# Designing a minibinder against GemA

The target is the regulatory protein GemA from Hyphomicrobiales, or possibly one domain of it.

Target sequence: MPKKPKRDNAYYEAQLKHRFPAIHSDYRSGKYSSLREALITSGIKQPRSRLHELKNAWLKATAAEQREFLRWLNAQTAVMTGPSAPASGSGTTQVAVNRRLEAWATSRIRDIMNKRGLTIGDVMHEMGYKRLNASLGRALARRDQLQPDVISALERWLQANKSI

Starting minibinder, 85 residues: DDFDDDLDGDFDDEEELAEAVGKKFKKFLKKFKKSKKPYSKELIENLFIQRKGVEAFLFETEDPKIKKKYEKLYEKYSKLAEKVN

Predicted structure:
């Protein structure tokens, strides 16, 4: 099966010229601020979601701008989570470093499991995974690497159980 | 505000985003290789900022092939992180 064809500026301009020659002419005369604007007007492309726009902005941002954004975001998160954040290191609470569970996270997961009477499979199920998914068990027992989506799910699960 | 680079600078699907993330790693790696110990605070901060960005993209990505690309990039940043104090 052929893979999705390369979609560069040349590809899209050729499609615009072929399918919507009046809009292509308007683009060439400077009516549109960009080829993308003309493509959206013609219906060849759709407007991007707000999340996708943020991803683009992040990639275009300088390192200084990215740092500033993360500081702002951290301030919003710290207000929401309250005064529980430790002052150690980076000033963020990381469940995992290099995709391996931090010792504090391992201890907290086990503590919650003991208090709630949960198995590893129960924790995986609460996170939206199959009970037989072995990844958490391996990470707890041997500090095996976890997939980042599982790490993010653990962050949410730990937050949901913060009062236990 | 960039008038002439809307499509050149914009990434419309996950594959284009992943290529851009890879290019940012290559640019960072060039800067890292020009650096000598002890590494500057700014370089170390930028290293972790870029890795955090890759982690966020990986979290949002559904395509297994694209997820693998981000996982590999995350690990490459992590190898560099092992080299700093």

The starting design sits on a helical stretch of GemA that offers hydrophobic Trp58 and Leu59 among basic residues such as Arg48, Lys55, Lys60 and Arg67. All structures and binding outcomes here are computed, and none has been measured. Each candidate mutates the best design so far and is compared with it.

## F11L and Q50R

Is predicted binding stronger or weaker with F11L and Q50R?

Result: Neither; it is about equal. In the binder's opening loop, Leu11 keeps the backbone hydrogen bonds to target His52 and Asn56 but loses the phenylalanine's contact with target Leu59. In helix 2, Arg50 gives up the glutamine's hydrogen bond to target Gln66. The binder settles differently, which may offset these losses. Neither mutation is kept.

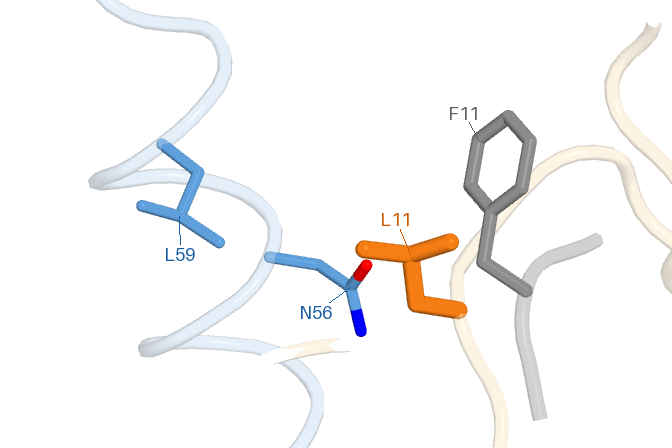
F11L near target Asn56 and Leu59, with the old side chain gray, the new one orange and target residues blue. Dashes in these pictures mark polar contacts in a single prediction; the text counts only contacts that most of the models share.

## L7F

Would dropping L7F mean missing a better binder?

Result: No, it is predicted to bind about the same. Binder Leu7, in the loop, only grazes target Asn9 and Lys45. Phe7 reaches target Leu59 as the binder repositions, but this hydrophobic contact brings no net gain. Leu7 stays.

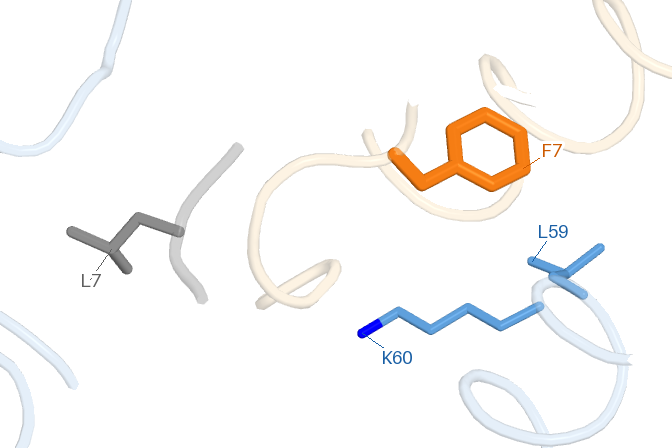
L7F beside target Leu59 and Lys60, with the old binder overlaid on the new pose.

## L7D and I49L

Do L7D and I49L make the binder stick better?

Result: No, modelled binding stays roughly where it was. Binder Asp7 just brushes target Asn9. In helix 2, Leu49 keeps the isoleucine's contacts with target Trp58, Gln66 and Arg67, trading Leu70 for Ala63. As the binder moves, its Glu15 gains a salt bridge to target Arg7 and its Glu45 loses one to Arg67. Both mutations are set aside.

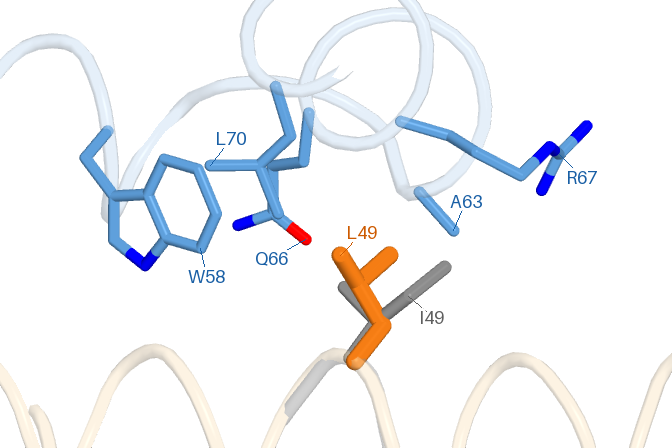
I49L among target Trp58, Ala63, Gln66, Arg67 and Leu70, with the old binder overlaid on the new pose.

## F57I and E60K

If built, would a candidate with F57I and E60K beat the best design so far?

Result: Probably not; they are predicted to be even. In helix 2, Phe57 rests against target Lys55, Trp58 and Leu59, whereas Ile57 meets Trp58 and Phe69. Glu60 lies along target Leu51 and Lys55, whereas Lys60 makes a backbone hydrogen bond to Lys55. The rearranged interface seems to replace what it loses. Neither mutation is retained.

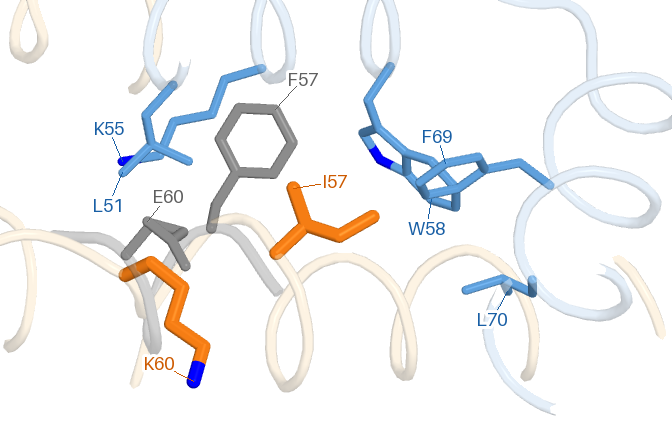
F57I and E60K near target Leu51, Lys55, Trp58 and Phe69, with the old binder overlaid on the new pose.

## E75S

Does E75S give stronger or weaker binding?

Result: Neither; the predictions are about equal. This helix 3 position makes no lasting target contact as glutamate or serine, which may explain the indifference despite some movement of the binder. Glu75 stays.

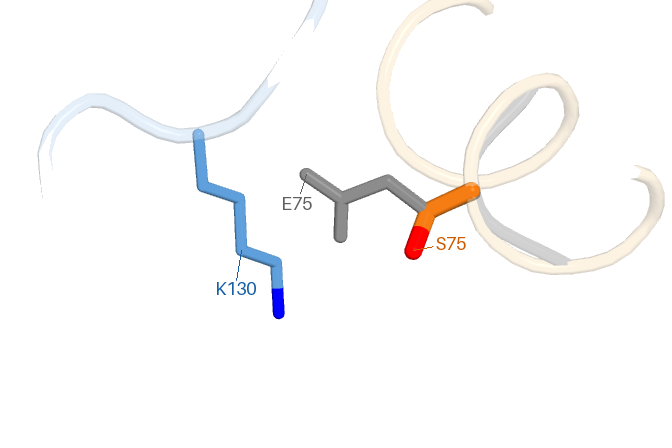
E75S and target Lys130, with the old binder overlaid on the new pose.

## E14W and L17T

Would leaving out E14W and L17T mean losing a better binder?

Result: No; predicted binding falls sharply. In helix 1, Glu14 forms a salt bridge with target Lys55, and Leu17 nestles against target His52 and Lys55. Tryptophan removes the charge, and threonine is shorter and more polar than leucine. The candidate has no reliable modelled placement, and either mutation or both could be responsible. Both are discarded.

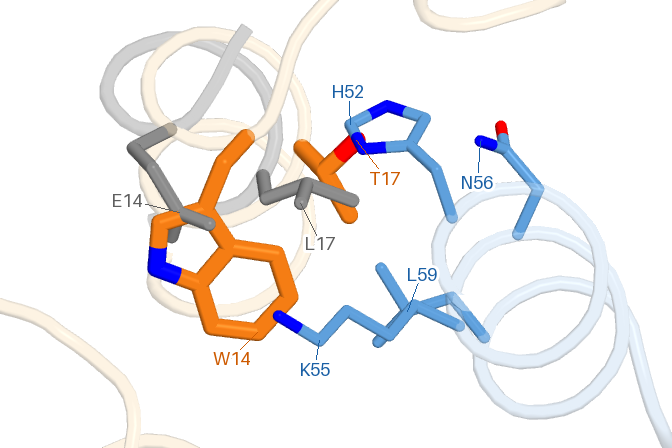
E14W and L17T overlaid on the earlier design's pose, near target His52, Lys55, Asn56 and Leu59.

## E60R

Does E60R help the binder hold on to GemA?

Result: No, it makes predicted binding worse. Binder Glu60 lies against target Leu51 and Lys55, but the arginine candidate cannot be placed with confidence. Repulsion from target Lys55 is plausible, yet lysine was tolerated here alongside F57I, so charge alone is an incomplete explanation. Glu60 stays.

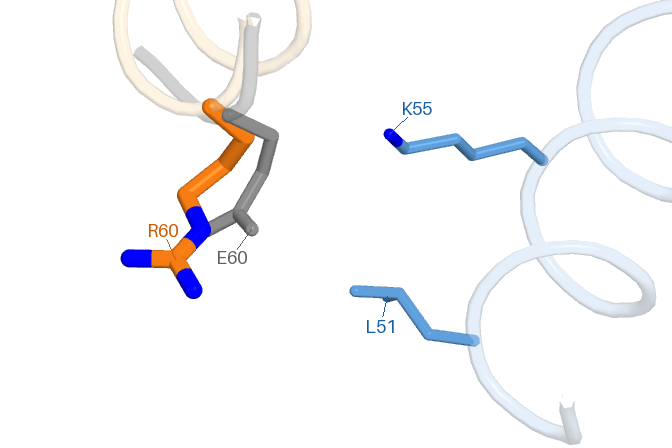
E60R overlaid on the earlier design's pose, beside target Leu51 and Lys55.

## L7R

Would an L7R candidate outdo the best design so far?

Result: Probably not; the two are level in the model. Binder Arg7 loses the leucine's faint contacts. The binder adjusts, pairing its Glu15 with target Lys4 and Arg7, for no net benefit. Position 7 appears to contribute little whatever its chemistry, and leucine remains.

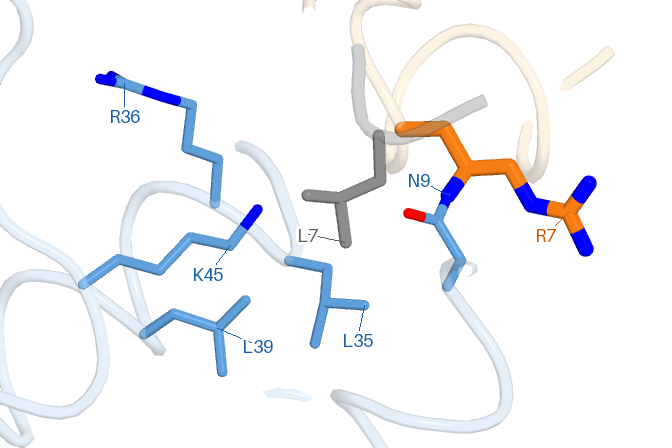
L7R with target Asn9, Leu35, Arg36, Leu39 and Lys45.

## D10H and Y74L

Stronger or weaker: how does binding change with D10H and Y74L?

Result: Neither; it is computed to be about equal. Binder Asp10, in the loop, forms salt bridges with target Arg48 and Lys60. His10 instead hydrogen-bonds to Arg48 and touches Asn56, perhaps compensating as the binder shifts. Position 74, in helix 3, stays clear of the target with either side chain. Neither mutation goes forward.

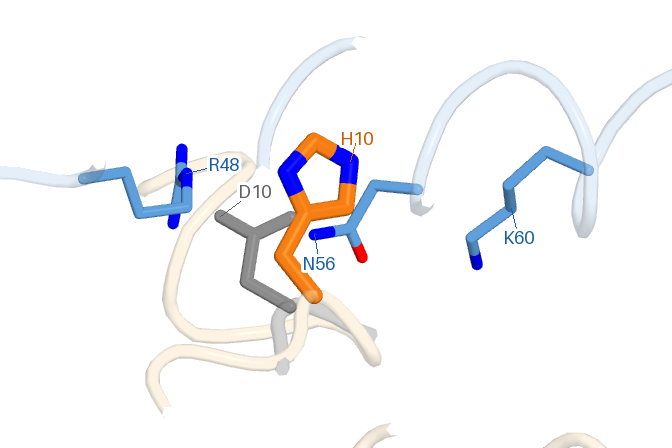
D10H near target Arg48, Asn56 and Lys60, with the old binder overlaid on the new pose.

## K24I

Would skipping K24I mean overlooking a better binder?

Result: No, expected binding is much the same. In helix 1, Lys24 leans on target Leu59 and hydrogen-bonds to its backbone. Ile24 keeps only the nonpolar contact, while a new salt bridge from binder Glu16 to target Arg7 may make up the difference. Lys24 stays.

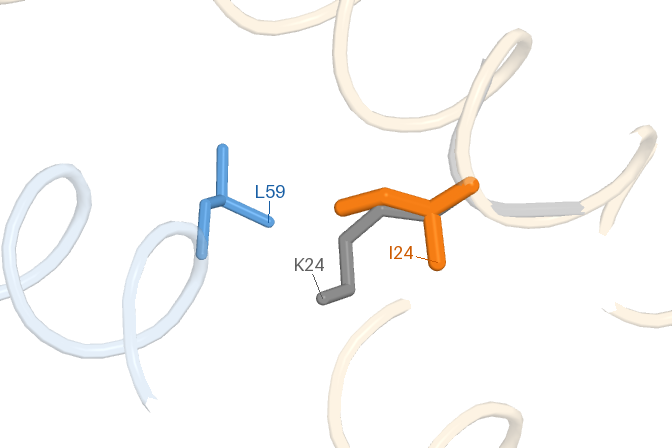
K24I beside target Leu59, with the old binder overlaid on the new pose.

## E71K and S78N

Do E71K and S78N tighten the binder's grip?

Result: Yes, predicted binding improves. Neither Glu71 nor Ser78, both in helix 3, has a persistent target contact. After the binder repositions, its Lys71 and Glu75 lie against target Leu132, and its Asn78 against target Arg131. Binder Glu60 gains a salt bridge to target Lys55, and binder Glu16 a hydrogen bond to target Tyr12.

Engaging a second patch probably helps, with lysine's long hydrocarbon stem suiting Leu132, but neither mutation can be credited alone. This candidate becomes the best design so far.

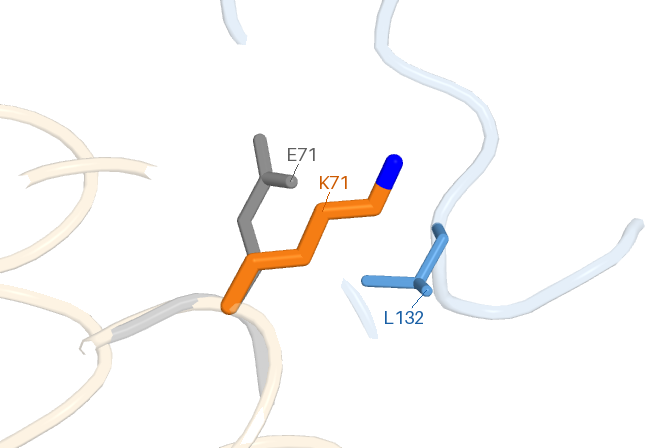
E71K beside target Leu132, with the old binder overlaid on the new pose.

## E16D

If made, would an E16D candidate surpass the best design so far?

Result: Probably not; the prediction is a tie. In helix 1, Glu16 touches target Arg7 and hydrogen-bonds to Tyr12. The shorter Asp16 swaps these for a salt bridge with Arg7, apparently an even trade. Glu16 stays.

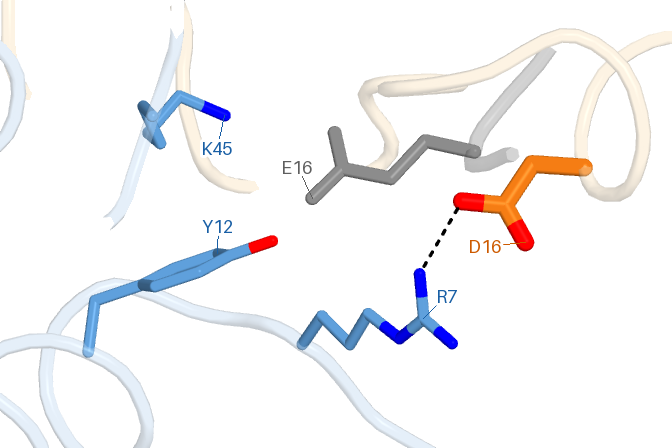
E16D with target Arg7, Tyr12 and Lys45.

## F57L

Is binding stronger or weaker with F57L?

Result: Weaker, by prediction. Binder Leu57 keeps the contact with target Lys55 but loses those with Trp58 and Leu59. Isoleucine, tolerated here together with E60K, still reached Trp58, so contact with that tryptophan may matter more than having an aromatic ring. Phe57 stays.

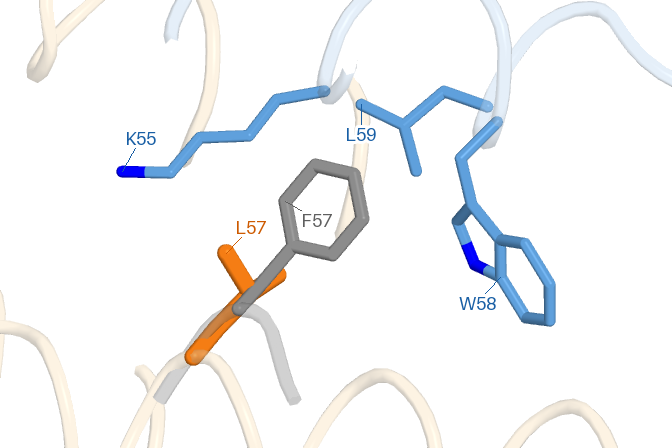
F57L near target Lys55, Trp58 and Leu59.

## F48N

Would dropping F48N mean missing a better binder?

Result: Yes, keep it; it is predicted to bind far better. In helix 2, Phe48 has no stable target contact, whereas Asn48 sits against target Gly117. Binder Phe59 also reaches target Ala134, although binder Glu16 and Glu75 let go of target Tyr12 and Leu132. A smaller, polar side chain may fit better against the exposed backbone of a glycine loop, but the contacts do not fully explain so large a gain. This becomes the best design so far.

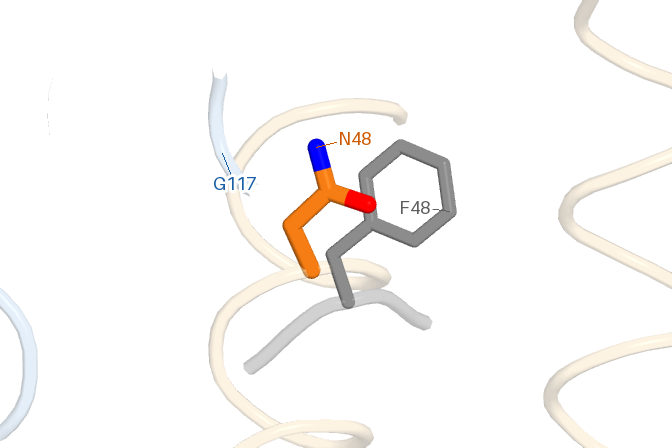
F48N beside target Gly117.

## F11H

Does F11H make the binder stick better?

Result: No, predicted binding hardly moves. Binder His11 loses the phenylalanine's packing against target Asn56, Leu59 and Lys60 but keeps the backbone hydrogen bonds to His52 and Asn56. As with leucine earlier, the backbone seems to matter more than the side chain. Phe11 stays.

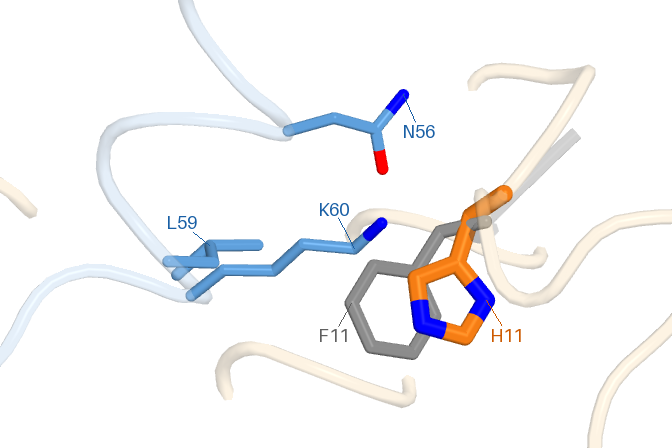
F11H near target Asn56, Leu59 and Lys60.

## The final design

The best design overall carries F48N, E71K and S78N. It is predicted to bind far better than the starting design, with a confidently modelled interface.

Final sequence: DDFDDDLDGDFDDEEELAEAVGKKFKKFLKKFKKSKKPYSKELIENLNIQRKGVEAFLFETEDPKIKKKYKKLYEKYNKLAEKVN

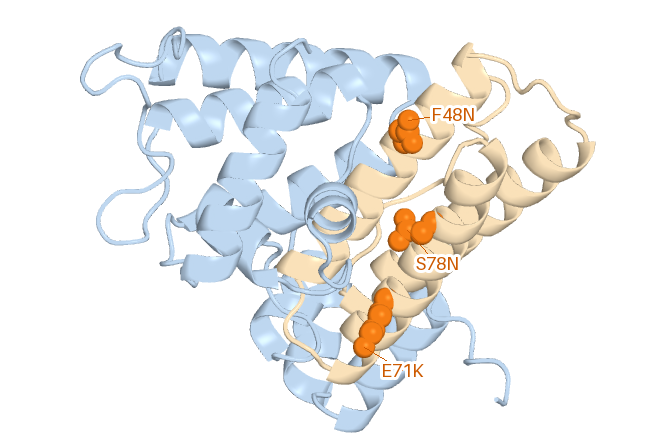
The whole final complex, with the target pale blue, the binder pale orange and side chains that differ from the start as orange spheres.

## What GemA wants from a binder

The predictions favor hydrophobic side chains around target Trp58 and Leu59, supplied by binder Val21, Ile49 and Phe57. They also favor acidic partners for the basic surroundings: binder Asp10 and Asp12 near target Arg48, and binder Glu14 and Glu60 at target Lys55, with binder Leu17 alongside. Binder position 11 contributes backbone hydrogen bonds, and both it and position 7 tolerate varied side chains.

The predicted gains come as the binder engages a second patch. They favor a small polar residue, Asn48, against target Gly117, and Lys71 against target Leu132, introduced with Asn78, which has no lasting contact in the final model. There, binder Glu55 hydrogen-bonds to the backbone of target Ile120 and Gly121, while binder Arg51 and Glu82 pair with target Asp122 and Arg131, though these binder positions were never varied.

In the binder, the predictions argue against phenylalanine at 48, leucine at 57, arginine at 60, and combining tryptophan at 14 with threonine at 17.